Mutations in a minibinder against an NRDE family protein

This site on an NRDE family protein from Alphaproteobacteria mixes acidic, basic and nonpolar side chains across loops, strands and helices. A binder has to cover the nonpolar surface while compensating for the water it strips from nearby charges.

Target sequence: MCTYLIRFDPDHEWPFLIAGNRDELRARPALPPGRHWDDRADVRAGKDVLAGGTWCGLNDTGVAVAVLNKKQALGPAPGKRSRGEVVLDALDHADAIDGARAIGALDGHAYRPFNLILADNRDAFWIAHDGDATLQVRAIEPGVHLISHNDLDTGPRARTHLARAMDAVPTGDFSDPAAWQGWIDLLSARAGPDAAYWETALNVDVPEMDFGTVSSALIALPRAELALGRHDGVPVAAGEGSAVAQAAPVFLYADGPGDQAPYQPVPD

The starting design was a helical minibinder of 76 residues: MSIEEKLEKFKKEVGEFIDNVENFLFGRSKFSKEFLLKRVQELQRELEKFKNTQFENEYKFLKKLLIKLKRILEDA

Backbone model:
């Protein structure tokens, strides 16, 4: 059961920010983000060794995708496809809008319910699968958002944390974890002693079940036009740099909650 | 279906079972503890099809994983 914080602002130099935790049984095997699929050489993502797919990733054309369980159906699921395969299918596309069309056309009966976030530097989508044949593709409005196992911006985690996420939007150099500190603090916050706070806490630790936050990721997508030093297709006058090579997407990964493990760049 | 393809399908079934255990532990499952304990025993029996194959390392890992899942359920 995962949580992601999102800021989408198509007019910003960095239109899309996403930061989140993976909550999982600690014994479930996974590989850290990297290039783990020979038939998808342009994908960087963590690998779920059992299911063969991923939960969060980025491709070389600047499409970012994350999937979260929404509600699990009971019983064995023979013939159901893994949700991590949906992430890879979305990352097969060069931009978010084509990925959203492709995923939105899937047969929902082939999958258990999920939330999927799919974005590039122009568009951001929330794709909701509630168990029906048809998936719901919705554009994410500009602003700050929270997604977990509920609909976008709903449920106990959103009620508890969304306003704080709005007050702590990352700024500065996104390749530096310090730029994300306000969101890292939210994602690292544990439950207080008084409640079943695993429904509201973003840093999950349930040692009797060997379950909790096992990793954290930060992704920032740059706006291509600003990276080129252009506003209207005309280069900025004197002093222009080659900003295109310096405006690569940021992908940082911590092998644990962000207060307990350092964020490091995902290798190119 | 080759033995490798059967193993990859089995690994996906174990992954889905872990998801079901997690939902049970957090009160989001319609499954009883008894149903899930029966399911892990079925997976343990199916795993034996991969013993003494070229996949001995995967077999040993999956065996330890299923034992751990069973204990978590028993203690819940």

All structures were computed, and every statement about binding is a prediction from a modeled interface rather than a measurement.

The first mutant combined Lys11 to Ile with Ser29 to Tyr and was a far poorer predicted binder than the starting design. Lys11, in the binder's first helix, had rested against target Val49 and Leu50, while loop residue Ser29 only grazed target Leu74. The mutant could not be placed reliably on the target, so no new contacts were available to explain the loss.

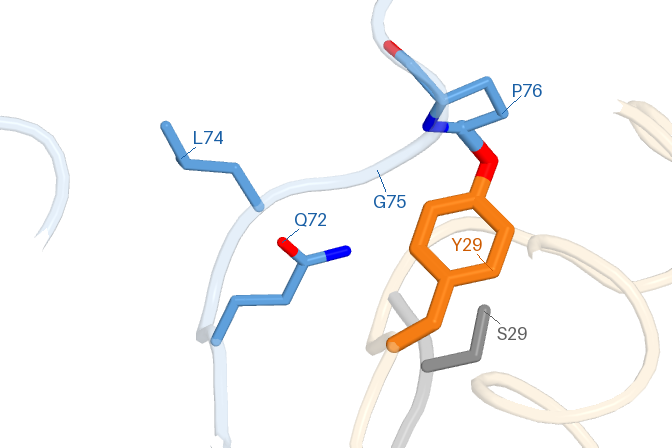
Ser29 to Tyr near target Gln72, Leu74, Gly75 and Pro76, with the old side chain gray, the new one orange and target residues blue. Each close-up shows one of several predicted models, with close polar atoms joined by dashes; the description keeps to bonds found in a majority of the models.

Glu22 to Lys, together with Phe31 to Tyr, was computed to be unfavorable. Glu22, in the first helix, had hydrogen-bonded to the backbone of target Leu25 but lay near the like charge of target Glu24. Lysine formed a salt bridge with that glutamate, yet lost the hydrogen bond and approached target Arg28, perhaps trading one repulsion for another. The binder's loop residue 31 also shifted from target Gly75 to Pro76.

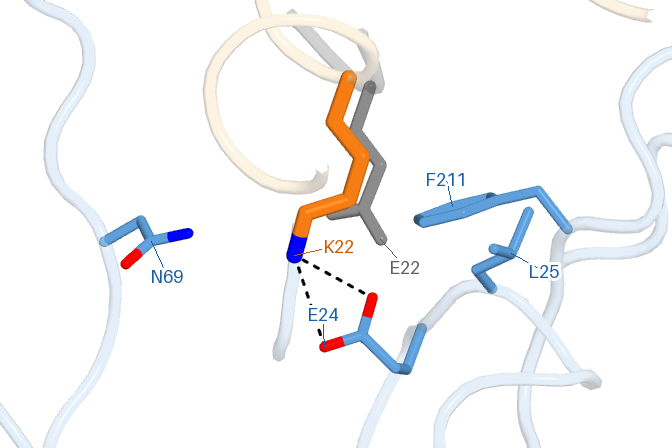
Glu22 to Lys, with target Glu24, Leu25, Asn69 and Phe211.

A mutant carrying Glu16 to Lys and Lys30 to Glu was predicted to bind more weakly. Reversing the charge at binder position 16 removed a salt bridge to target Arg112, and loop residue 30 moved from target Leu74 to Gly75. Binder Gly15 also lost its backbone hydrogen bond to target Arg28, and binder Asp19 its salt bridge to target Arg83, suggesting a wider disturbance of polar contacts.

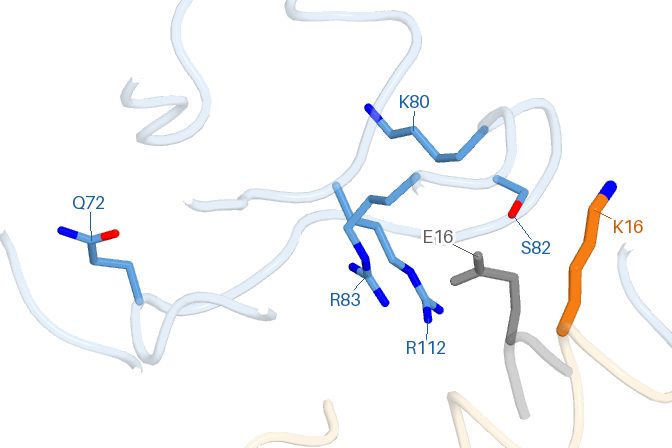
Glu16 to Lys, with target Lys80, Arg83 and Arg112.

Pairing Gly15 to Tyr with Phe31 to His was computed to be strongly unfavorable. The backbone of binder Gly15 had hydrogen-bonded to target Arg28, and binder Phe31 had lain against target Gly75. No dependable bound arrangement emerged. A tyrosine ring may not fit where the helix comes so close to the target, although the two mutations were not separated.

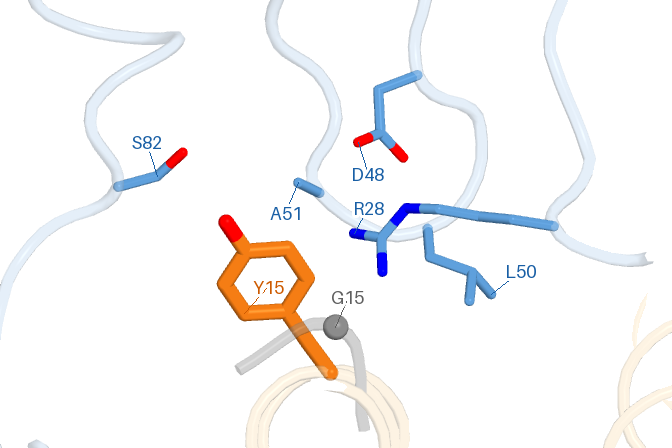
Gly15 to Tyr, with target Arg28, Asp48, Leu50 and Ala51.

Phe61 to Met, made alone in the third helix, gave a better predicted binder. Both side chains touched target Pro29, and binder Lys68 lost its packing against target Asp210, so the contacts did not readily explain the gain. Flexible methionine may fit against the proline more easily than a rigid ring. This mutant became the best design so far, and Met61 was carried forward.

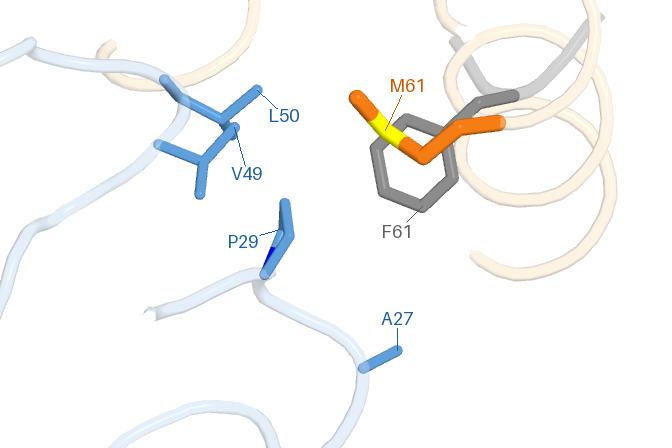
Phe61 to Met, with target Ala27, Pro29, Val49 and Leu50.

On that background, Lys12 to Asp weakened predicted binding. The lysine, in the first helix, had leaned on target Ala51 and formed a salt bridge with target Glu85. Aspartate kept neither contact, probably because it is short and oppositely charged. A new backbone hydrogen bond to target Leu50 and extra packing by binder Met61 and Ile72 did not compensate.

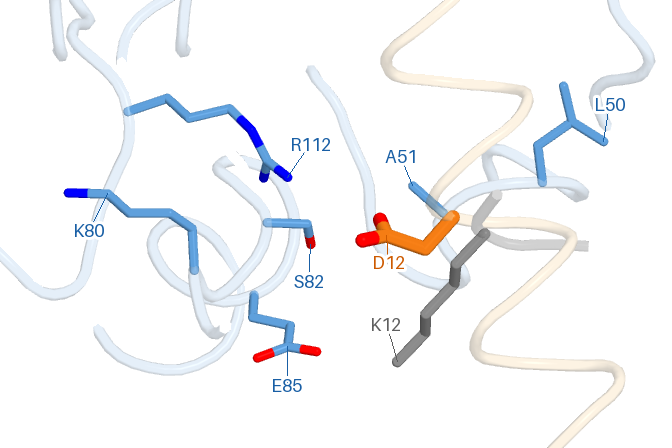
Lys12 to Asp, with target Leu50, Ala51 and Glu85.

Lys11 to His was a poorer predicted binder than the best design so far. Lysine had spanned target Val49 and Leu50, whereas histidine reached only Leu50. Binder Lys12 also parted from target Ala51, and binder Phe26 from target Met1. Lysine's long hydrocarbon stem can serve as a nonpolar surface, and a compact ring apparently could not match its reach.

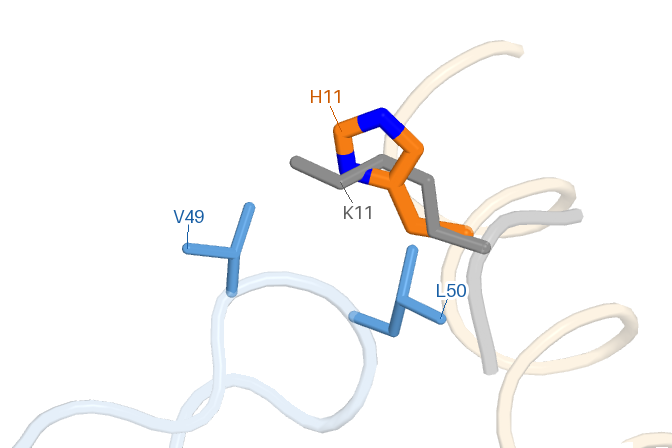
Lys11 to His, with target Val49 and Leu50.

With Gly15 to Val and Glu16 to Phe, the design was predicted to bind much more weakly. Valine met target Leu50 and Ala51 but lost the backbone hydrogen bond to target Arg28. Phenylalanine contacted target Ala77, Lys80 and Arg112, where glutamate had only brushed Ala77 in the Met61 design. Binder Lys11 lost target Val49, however, and binder Lys12 lost target Ala51 and Glu85, so the added bulk may have displaced this part of the helix.

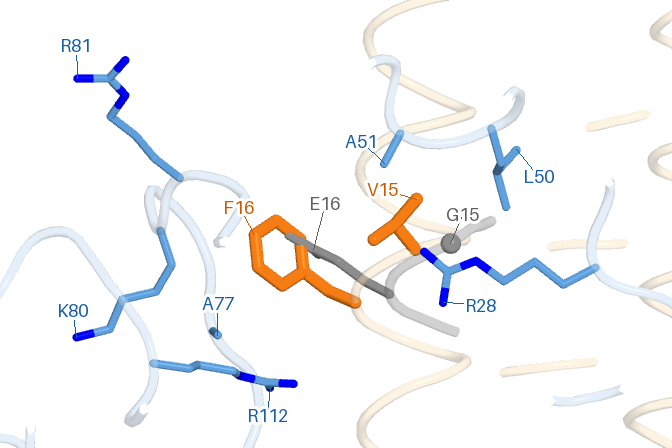
Gly15 to Val and Glu16 to Phe, with target Arg28, Leu50, Ala51, Ala77, Lys80 and Arg112.

Phe26 to Lys plus Phe31 to Tyr produced a far poorer predicted binder. Phe26, at the end of the first helix, had nestled among target Met1, Val206, Met209 and Phe211, while lysine merely skimmed Met1 and Phe211. Binder residue 31 also loosened its contact with target Pro76. A charged side chain probably suited the nonpolar patch badly, though the tyrosine may have contributed.

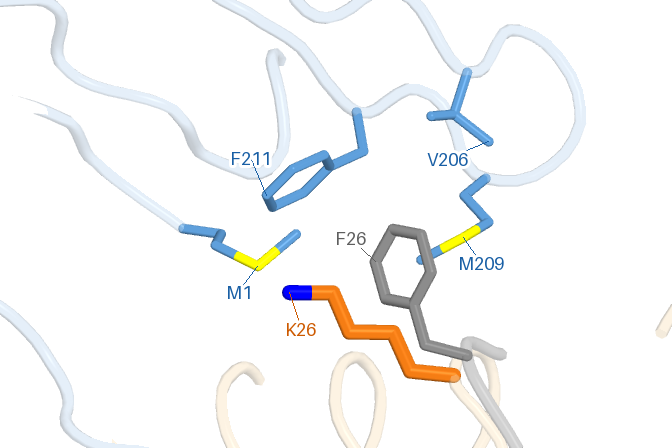
Phe26 to Lys, with target Met1, Val206, Met209 and Phe211.

The combination of Asp19 to Glu and Leu62 to Phe was computed to be highly unfavorable. The longer acid exchanged a salt bridge with target Arg28 for bridges to target Arg83 and Arg112. Phenylalanine, in the third helix, made fuller contact with target Leu50, while binder Lys12 lost target Ala51. The particular partners may therefore matter more than simply adding contacts.

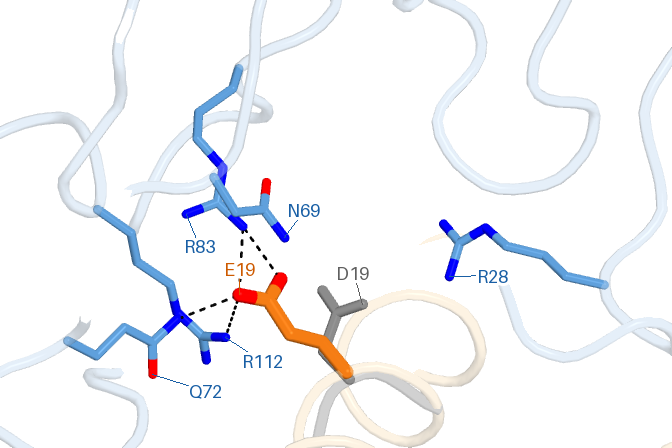
Asp19 to Glu, with target Arg28, Arg83 and Arg112.

Lys11 to Ile, now paired with Asn20 to Val, sharply reduced predicted binding. Like histidine, isoleucine kept target Leu50 but missed Val49, and binder Lys12 again left target Ala51, although binder Met61 gained target Leu50. Valine made no lasting contact where asparagine had lightly touched target Gly75 and Pro76. The result fitted a need for length at position 11 without isolating it.

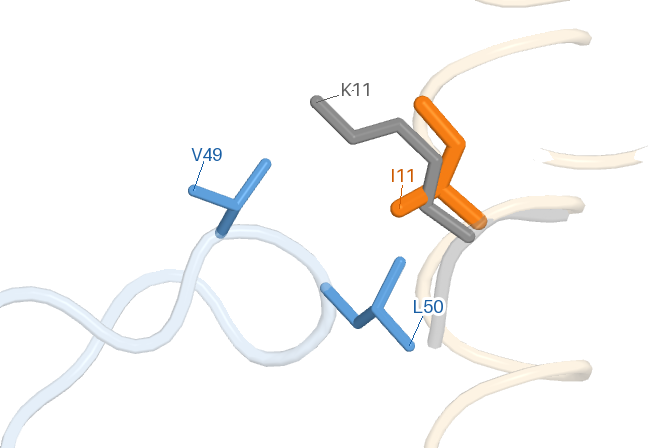
Lys11 to Ile, with target Val49 and Leu50.

Phe26 to Met with Arg28 to Glu left predicted binding about the same. Methionine held target Met1 and Phe211 but not Val206 or Met209. In the binder's loop, residue 28 drew back from target Leu74 as Lys30 took up that contact. A flexible nonpolar side chain thus seemed tolerable at position 26 in this pairing, but neither mutation was kept.

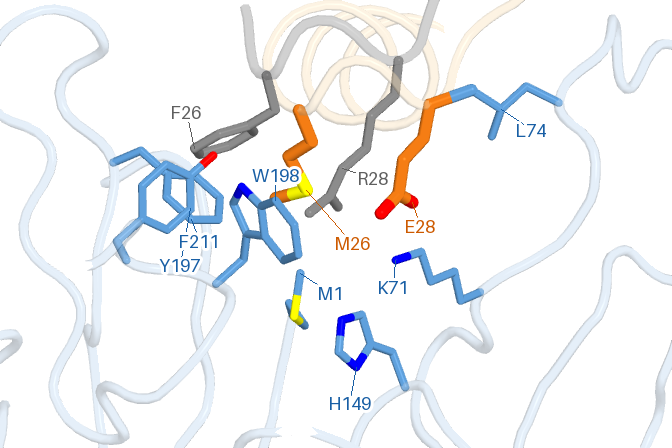
Phe26 to Met and Arg28 to Glu, with target Met1, Lys71, Leu74, His149 and Phe211.

Ile18 to Leu was computed to be roughly neutral and was not retained. Isoleucine, midway along the first helix, had sat against target Leu25 and Arg28. Leucine kept the arginine and exchanged target Leu25 for Leu50, while binder Lys68 regained packing with target Asp210. The equally sized side chains appeared to offer comparable nonpolar contact.

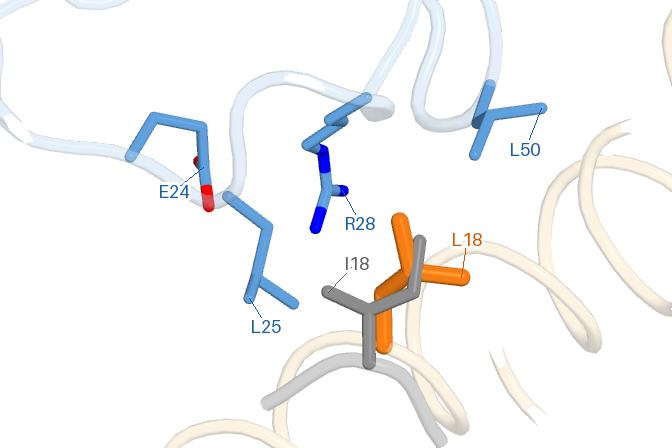
Ile18 to Leu, with target Leu25, Arg28 and Leu50.

The mutant with Lys11 to His and Leu65 to Val was predicted to bind more weakly. Histidine again missed target Val49, and binder Lys12 lost target Ala51. In the third helix, residue 65 switched from target Ala27 to Pro29, and binder Val14, Glu22 and Ile72 gained contacts. Because His11 alone had been unfavorable, the valine's own effect remained unclear.

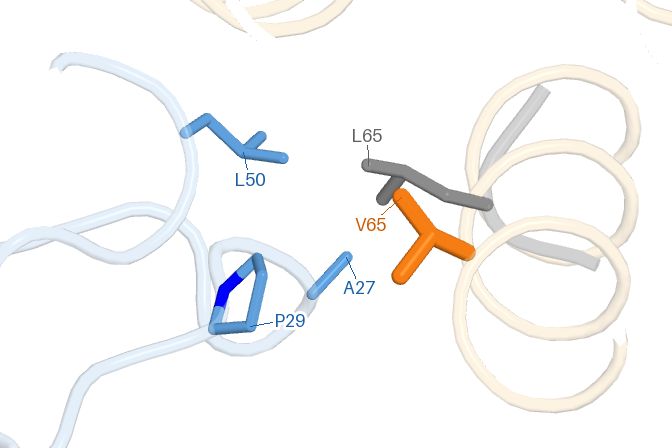
Leu65 to Val, with target Ala27, Pro29 and Leu50.

Glu22 to Gln and Arg28 to Gln together yielded a design predicted to bind more tightly. Binder Gln22 stayed against target Phe211 and hydrogen-bonded to target Glu24, replacing a close approach of negative charges. Binder Gln28 only grazed target Lys71, Leu74 and Gly75, where arginine had rested on Leu74. Binder Lys68 and Ile72 gained packing with target Asp210 and Met209, respectively. Relief of repulsion was a plausible cause, but neither mutation was tested alone. Both joined Met61 in the best design so far.

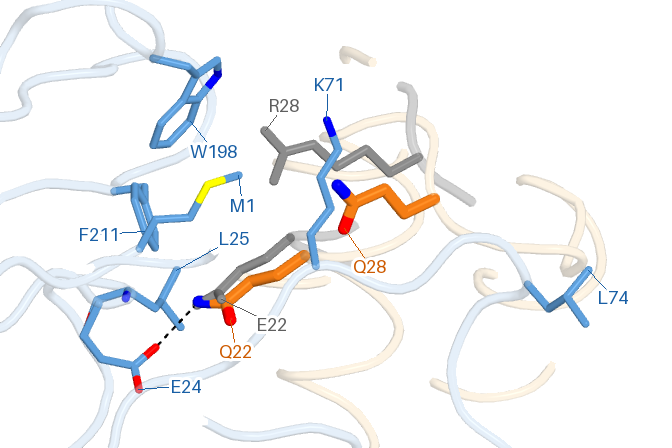
Glu22 to Gln and Arg28 to Gln, with target Glu24, Lys71, Leu74 and Phe211.

Ile18 to Ala, made in that design, was computed to be unfavorable. Alanine scarcely reached target Leu25 and Arg28, which isoleucine had covered. Hydrogen bonds from binder Asn20 to target Arg112 and from binder Gln22 to target Glu24 disappeared, as did the contact of binder Ile72 with target Met209, although binder Leu65 gained target Leu50. Bulk at position 18 seemed to support the surrounding interface, and isoleucine stayed.

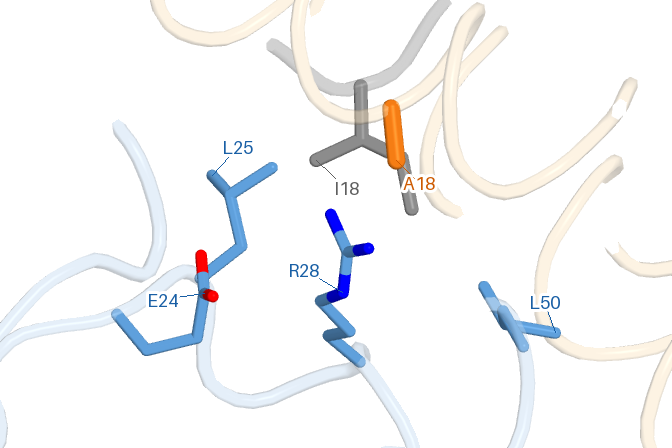
Ile18 to Ala, with target Glu24, Leu25, Arg28 and Leu50.

The best design overall carried Glu22 to Gln, Arg28 to Gln and Phe61 to Met. It was a far better predicted binder than the starting design, and its interface was modeled with confidence.

Final sequence: MSIEEKLEKFKKEVGEFIDNVQNFLFGQSKFSKEFLLKRVQELQRELEKFKNTQFENEYKMLKKLLIKLKRILEDA

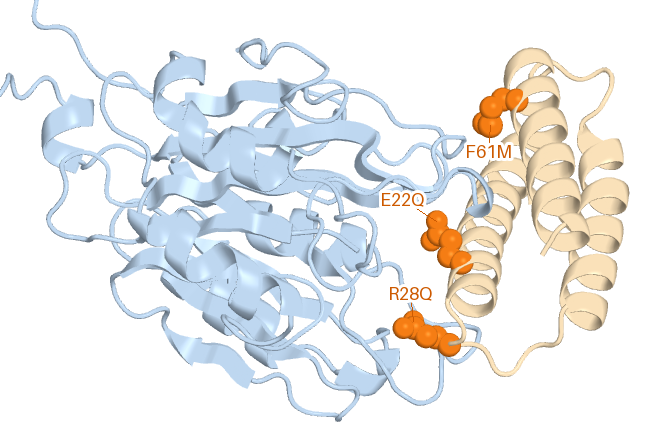
The whole final complex, with the target pale blue, the binder pale orange and side chains that differ from the start as orange spheres.

The predictions favored an interface carried mainly by the binder's first helix. Long lysines at positions 11 and 12 covered target Val49, Leu50 and Ala51, with a small glycine nearby at 15. Position 18 called for a bulky aliphatic residue against target Arg28. Binder Glu16 and Asn20 engaged target Arg112, and binder Asp19 paired with target Arg28. A neutral hydrogen-bonding side chain at 22 appeared to suit target Glu24, while nonpolar residues at binder positions 25 and 26 covered the patch around target Met209 and Phe211. From the third helix, Met61, Leu65, Lys68 and Ile72 met target Pro29, Ala27, Asp210 and Met209, respectively, with methionine preferred to phenylalanine at 61.

On single mutations, the predictions argued against histidine at binder position 11, aspartate at 12 and alanine at 18. Less certainly, because the mutations came in pairs, they favored avoiding isoleucine at 11, bulk at 15, a longer acid at 19, and positive charge at 16, 22 or 26.